Target, an HTH-domain transcriptional regulator from Natranaeroarchaeum: MSQVGHHAPLPEGITSPRAKLVYLHIAVSGGASVQELEQTLRMSKLALFGVLDSLESAGFISQVDHRYTCKT

Starting antibody Fv, numbered sequentially along each chain: VH: EVQLVESGGDLVKPGGSLKLSCAASGFTFSSHYMSWVRQTPDKRLEWVATINLDGSNKYYPDTVKGRFTISRDNAKNTLYLQMSSLKSEDTAMYYCTRIATKKTPAPGAMDYWGQGTSVTVSS VL: NIMMTQSPSSLAVSAGEKVTMNCKSSQSLYDSNIGKNNLAWYQQKPGQSPKLLIYWASNRYSGVPDRFTGSGSGTDFTLTISSVQTEDLAVYYCHQRLSMNDETFGGGTKLEIK

Here is the predicted structure of the unmutated complex.
Amino acid sequence: MSQVGHHAPLPEGITSPRAKLVYLHIAVSGGASVQELEQTLRMSKLALFGVLDSLESAGFISQVDHRYTCKT
Amino acid sequence: EVQLVESGGDLVKPGGSLKLSCAASGFTFSSHYMSWVRQTPDKRLEWVATINLDGSNKYYPDTVKGRFTISRDNAKNTLYLQMSSLKSEDTAMYYCTRIATKKTPAPGAMDYWGQGTSVTVSS
Amino acid sequence: NIMMTQSPSSLAVSAGEKVTMNCKSSQSLYDSNIGKNNLAWYQQKPGQSPKLLIYWASNRYSGVPDRFTGSGSGTDFTLTISSVQTEDLAVYYCHQRLSMNDETFGGGTKLEIK
Repeated sequence: MSQVGHHAPLPEGITSPRAKLVYLHIAVSGGASVQELEQTLRMSKLALFGVLDSLESAGFISQVDHRYTCKT
Repeated sequence: EVQLVESGGDLVKPGGSLKLSCAASGFTFSSHYMSWVRQTPDKRLEWVATINLDGSNKYYPDTVKGRFTISRDNAKNTLYLQMSSLKSEDTAMYYCTRIATKKTPAPGAMDYWGQGTSVTVSS
Repeated sequence: NIMMTQSPSSLAVSAGEKVTMNCKSSQSLYDSNIGKNNLAWYQQKPGQSPKLLIYWASNRYSGVPDRFTGSGSGTDFTLTISSVQTEDLAVYYCHQRLSMNDETFGGGTKLEIK
């Protein structure tokens, strides 16, 4: 059985598949720029900005040095 | 325990400038987005500015964009609001607010507010 | 620039009575990424700064008495006080931040105790 609990779990307030994917990528990578997220997840900028804005507005991710983190 | 203390409010003439400060204590300042919210004499509340963790991104409504600059000094645990080209409409009580994180109750809400500092723009 | 309209602008009730006040937004505050409505309620007692009461439309903030209930979704939201106490004399504001660039407050509902 893999050690899924080794990584931080998803917060309860992240429900859409896209929002979960974006959040998990940020958590696993230790932080990501918009450019890195766009390239890795192959999401359009419009879709990605919408998800990032939601997660940021809800306080689940933070921005420092033009990168998103979920460590706060 | 969490404390936010605003200062620097004053009487200024239209077209003038003023810099507000907010001293933060009782929490890890650099881990929280911070905002300014003002309350006008008619008791309406208006969001003025928000700043991310290091000040690399800042958010403003159109009403103050280009005239106000939010900034922070994480080494001094201090939030600032530089106001310029002040108008009578800017007369208000200015509150410093903390944005809750996912590690605190109420993620994304303004969970702590200072006592406010009063700005009057009058000839 | 989401408009927030609160009603009534003021009301007066006797202690122990039930109070309902409303907040209406010009567009839906439901955020499908979060599965929540981005709507908060703040209480401002005379001479004090605002304090958070309710977040995500219906979640009580820490230390808020259970007589305060937030409800509603989409564009229509309600704050209910089931049995008003004298210390509940305040102005109540709703607030939205659906986007980092768009935060607005309602005009407030003033609650007085007869």

Every structure and verdict here is a computed prediction, with no laboratory measurement behind it.

## Mutant 1

What happens with heavy-chain Y to R at position 33, A to N at 100 and G to S at 108?

Prediction: The mutant scores above the starting sequence and becomes the parent sequence. In CDR-H1, Y33 hydrogen-bonded to target E56 and Q63. As the pose shifts, R33 bonds instead to the backbone of target S57, as does S108 in CDR-H3, where glycine had no hydroxyl to offer. N100 makes no lasting contact. Closer engagement of the target helix may explain the gain.

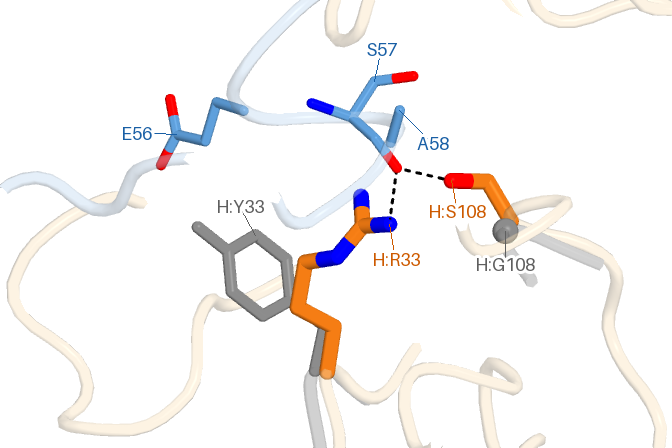
Heavy-chain Y to R at 33 and G to S at 108 near target E56, S57 and A58, with old side chains gray, new ones orange and target residues blue. These views use one predicted model apiece and draw its polar contacts as dashes; some don't hold up in repeat predictions, and the text doesn't count them.

## Mutant 2

How about heavy-chain T to L at position 101 with light-chain N to R at 38?

Prediction: This pair scores above the parent sequence and is carried forward. L101 keeps a backbone hydrogen bond to target K71 and adds packing against S57. In CDR-L1, where N38 had no stable contact, R38 forms a salt bridge with target D53 and a hydrogen bond to S57. Heavy-chain R33 now pairs with target E56, so both acids have positive partners, a plausible benefit.

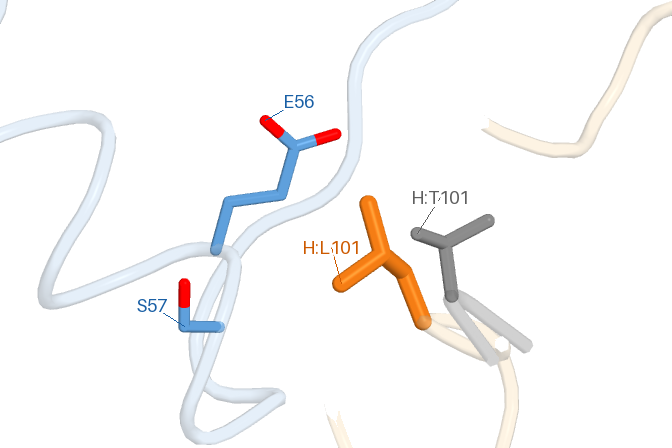
Heavy-chain T to L at 101 beside target E56 and S57.

## Mutant 3

What follows from heavy-chain P to W at position 105 and A to S at 106, plus light-chain R to Y at 38?

Prediction: It scores far below the parent sequence, which stays. W105 covers target G13, A58 and F60, and S106 bonds to A58 backbone to backbone. Uncharged Y38, however, cannot bridge to target D53, and heavy-chain R33 loses target E56. The added packing apparently cannot compensate.

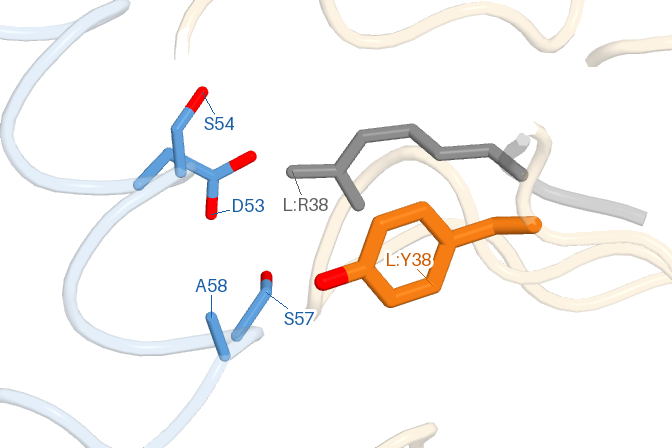
Light-chain R to Y at 38 near target D53, S54, S57 and A58.

## Mutant 4

Suppose we make heavy-chain D to S at position 54 and light-chain D to E at 31, S to Y at 32 and N to I at 33?

Prediction: The result is far below the parent sequence. Light-chain I33 packs against target A19, V51 and S54, but lacks the amide that hydrogen-bonded to S16 and S54. E31 and Y32 preserve their predecessors' bonds, and heavy-chain S54 only grazes the target. The missing amide may matter, as may the loss of heavy-chain R33's salt bridge.

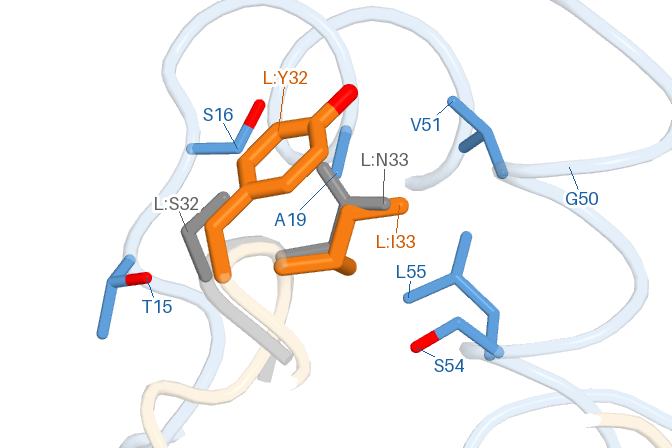
Light-chain N to I at 33 and S to Y at 32 near target T15, S16, A19 and S54.

## Mutant 5

What of heavy-chain T to N at position 104 and A to Y at 106, with light-chain I to H at 34 and R to K at 97?

Prediction: This mutant falls far below the parent sequence, and no reliable complex emerges. Light-chain I34 had packed against target S54 and A58, while R97 in CDR-L3 bound target D53 and S57. Histidine is more polar than isoleucine, and lysine offers fewer hydrogen bonds than arginine, but the cause cannot be singled out.

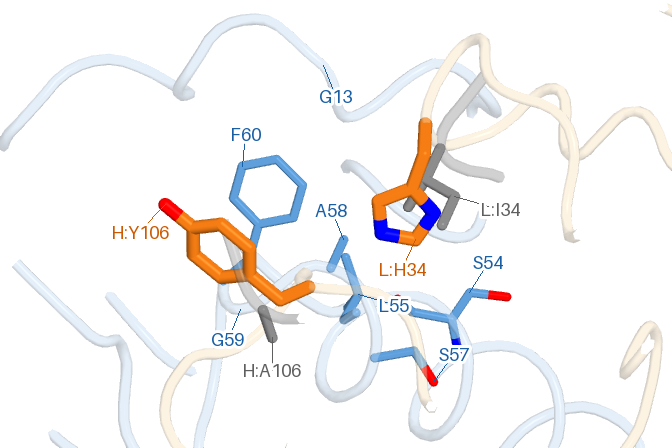
Light-chain I to H at 34 and heavy-chain A to Y at 106, overlaid on the parent pose near target S54, A58 and F60.

## Mutant 6

Where do light-chain D to E at position 31 and M to L at 100 take us?

Prediction: They score below the parent sequence. E31 still hydrogen-bonds to target S54, and L100 rests against target D53 as methionine did. Both changes are conservative, and the contacts do not explain the drop.

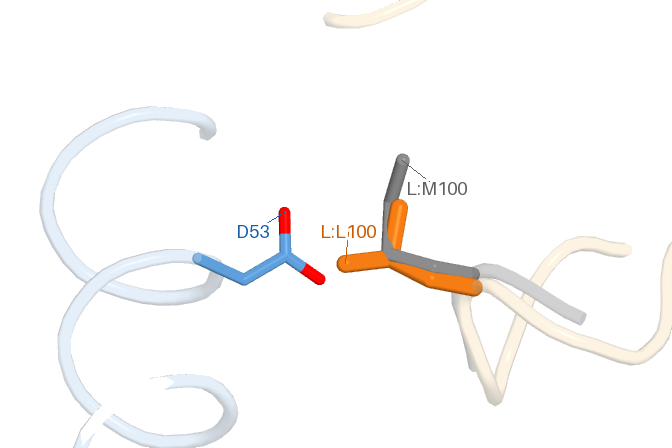
Light-chain M to L at 100 beside target D53.

## Mutant 7

What about heavy-chain K to Y at position 103 with light-chain G to T at 35?

Prediction: The pair scores far below the parent sequence, with no dependable binding pose. K103 had no stable contact and G35 only brushed target T15, so lost contacts explain little. Aromatic bulk or a branched side chain might disturb these loops.

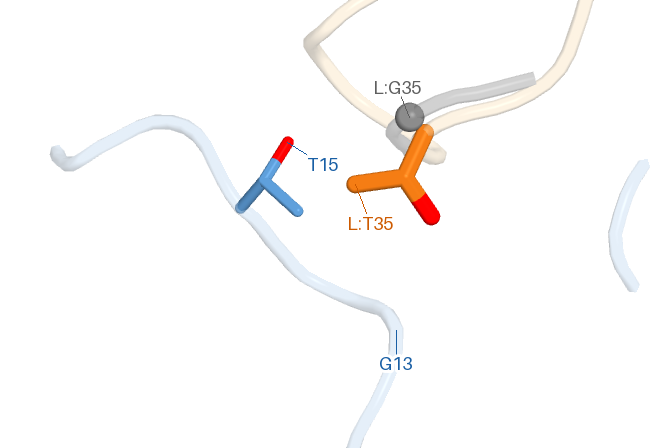
Light-chain G to T at 35, overlaid on the parent pose near target G13 and T15.

## Mutant 8

How do heavy-chain L to N at position 101 and P to R at 105 fare with light-chain S to P at 32 and N to T at 33?

Prediction: Together they score far below the parent sequence. The pose moves, N101 gives up leucine's hold on target S57 and K71, and R105 finds no partner. Light-chain P32 and T33 keep backbone bonds to target T15, but the shorter threonine loses the side-chain bonds to S16 and S54. Heavy-chain R33's salt bridge also goes, so several losses may contribute.

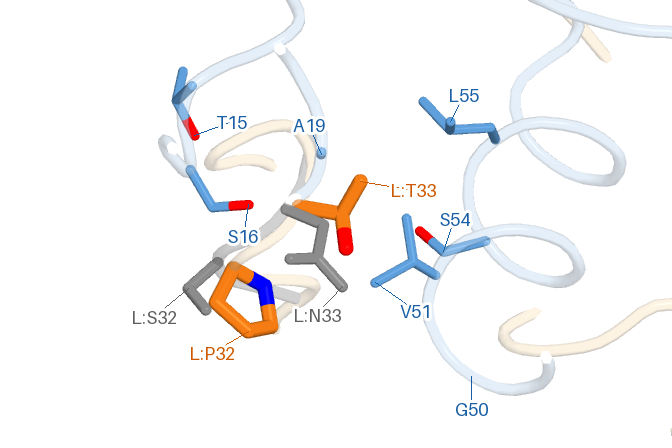
Light-chain N to T at 33 and S to P at 32 near target T15, S16, A19 and S54.

## Mutant 9

And heavy-chain P to T at position 105, with light-chain S to A at 32 and I to T at 34?

Prediction: The mutant lands far below the parent sequence. T105 makes no lasting contact, and A32 keeps the backbone bond to target T15. The smaller, more polar T34 touches target F60 instead of S54 and A58, and light-chain R38 loses target D53. CDR-L1 may sit less well against the helix.

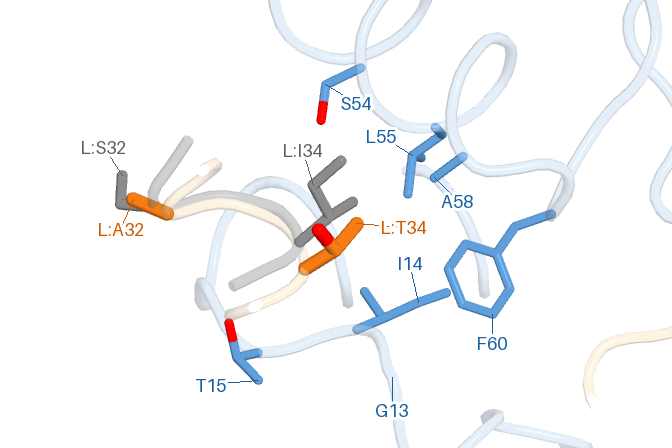
Light-chain I to T at 34 and S to A at 32 near target T15, S54, A58 and F60.

## Mutant 10

What do light-chain N to D at position 33 and R to L at 38 do?

Prediction: They place the mutant below the parent sequence. D33 gains a salt bridge to target R18 but loses the hydrogen bond to S54. Nonpolar L38 leaves target D53 and S57, and heavy-chain R33 no longer bridges to target E56. The new charge pair seems not to repay these losses.

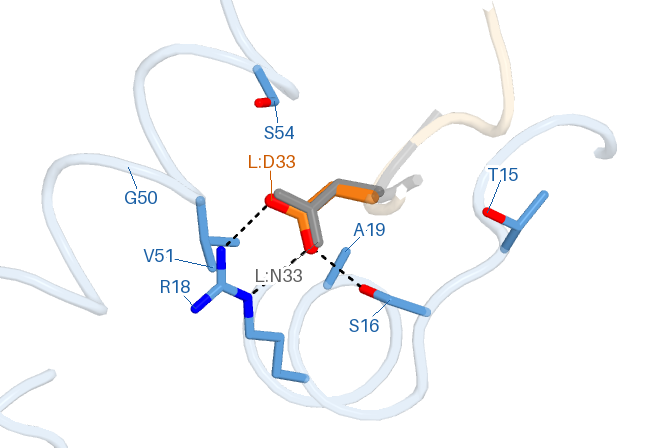
Light-chain N to D at 33 near target S16, R18 and S54.

## Mutant 11

What if we combine heavy-chain L to R at position 101 and P to L at 105 with light-chain I to T at 34 and M to R at 100?

Prediction: The combination scores far below the parent sequence. R101 puts positive charge beside target K71, which probably repels it, and L105 has no steady partner. Light-chain R100 gains hydrogen bonds to target D53 and Y68, but T34 loses target A58. The salt bridges from heavy-chain R33 and light-chain R38 both disappear.

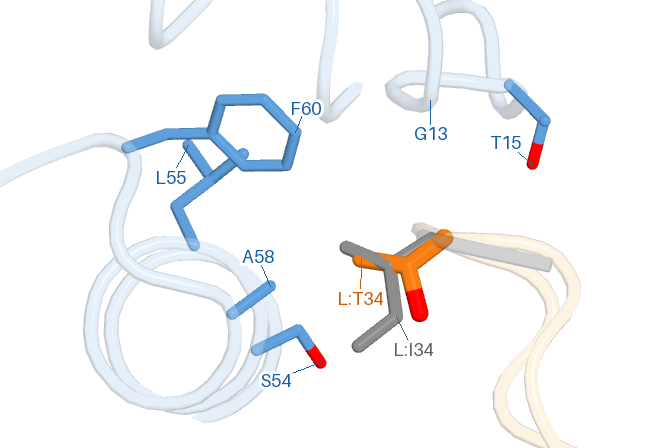
Light-chain I to T at 34 near target S54, A58 and F60.

## Mutant 12

How does heavy-chain T to E at position 104 do alongside light-chain D to N at 31?

Prediction: It scores far below the parent sequence, and the placement is uncertain. T104 had no stable contact, while D31 hydrogen-bonded to target S54. Glutamate could be unwelcome near an acidic helix, or D31's charge could matter, but neither idea is tested alone.

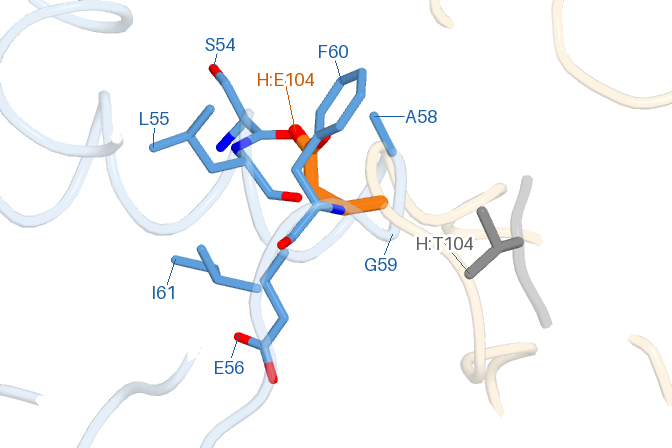
Heavy-chain T to E at 104, overlaid on the parent pose near target E56, A58 and F60.

## Mutant 13

What comes of heavy-chain N to R at position 52 and P to T at 107, with light-chain G to N at 35 and L to I at 98?

Prediction: This set scores above the parent sequence and replaces it. In CDR-H2, N52 had no lasting contact, whereas the longer R52 forms a salt bridge with target E56 and hydrogen-bonds to Q63. N35 packs against target T15 and bonds to it through its own backbone. T107 and I98 make no steady contact, so R52 and N35 are the likelier contributors.

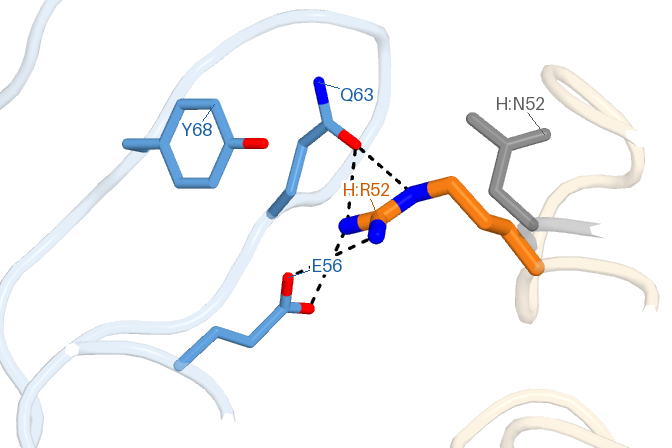
Heavy-chain N to R at 52 near target E56, Q63 and Y68.

## Mutant 14

What happens with heavy-chain K to Y at position 103 and S to Y at 108?

Prediction: The mutant scores far below the new parent sequence. K103 had come to bond with the backbone of target K71, a contact Y103 lacks. Y108 reaches target E56, S57 and A58, but the pose shifts, breaking hydrogen bonds from heavy-chain L101 and light-chain N33. The rings may be too bulky for the parent arrangement.

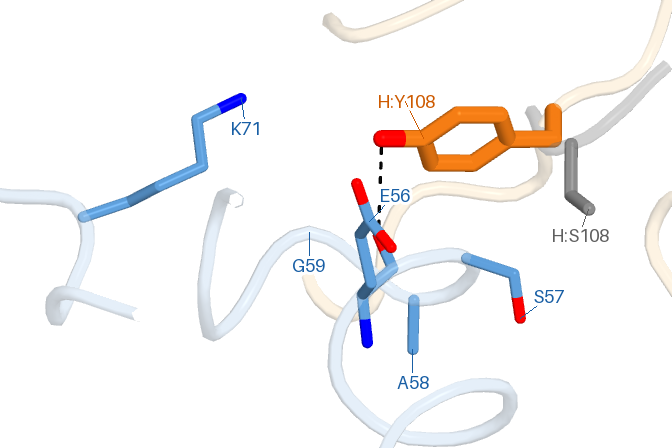
Heavy-chain S to Y at 108 near target E56, S57 and A58.

## Mutant 15

What about heavy-chain R to T at position 52 and K to Y at 103, with light-chain I to L at 34 and W to S at 56?

Prediction: The outcome is far below the parent sequence. Short, neutral T52 loses target E56 and Q63, and Y103 again loses K71. L34 trades target S54 for F60, while light-chain S56 lacks the ring that lay against target S57. Heavy-chain R33's salt bridge goes too, so the damage is probably shared.

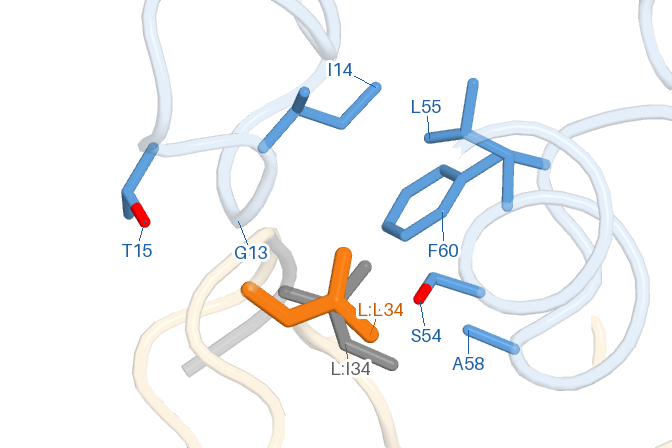
Light-chain I to L at 34 near target S54, A58 and F60.

## What the target wants

The best design is mutant 13, which combines its own changes with those of mutants 1 and 2 and scores far above the start, with a confidently predicted interface.

Its sequence: VH: EVQLVESGGDLVKPGGSLKLSCAASGFTFSSHRMSWVRQTPDKRLEWVATIRLDGSNKYYPDTVKGRFTISRDNAKNTLYLQMSSLKSEDTAMYYCTRINLKKTPATSAMDYWGQGTSVTVSS VL: NIMMTQSPSSLAVSAGEKVTMNCKSSQSLYDSNINKNRLAWYQQKPGQSPKLLIYWASNRYSGVPDRFTGSGSGTDFTLTISSVQTEDLAVYYCHQRISMNDETFGGGTKLEIK

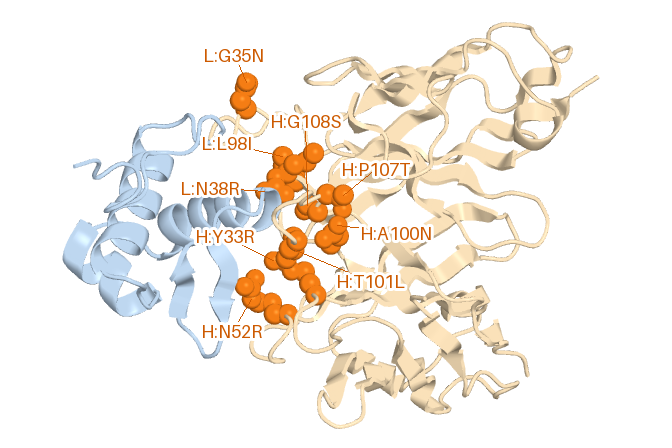
The final complex, with the target pale blue, the binder pale orange and changed side chains as orange spheres.

The predictions favor arginines facing the target helix's two acids: heavy-chain R33 and R52 for E56, and light-chain R38 and R97 for D53. In CDR-L1, they favor polar D31 and N33 at target S54, backbone bonds from positions 32, 33 and 35 to target T15, and nonpolar I34 against target S54 and A58. Heavy-chain L101, small S108 and light-chain W56 pack around target S57, while heavy-chain K103 holds the backbone of target K71.

The predictions disfavor removing those arginines, replacing light-chain N33 or I34, and placing arginine at heavy-chain 101 or aromatic rings at heavy-chain 103 and 108. Every mutant carries several changes, so these preferences are inferred from combinations.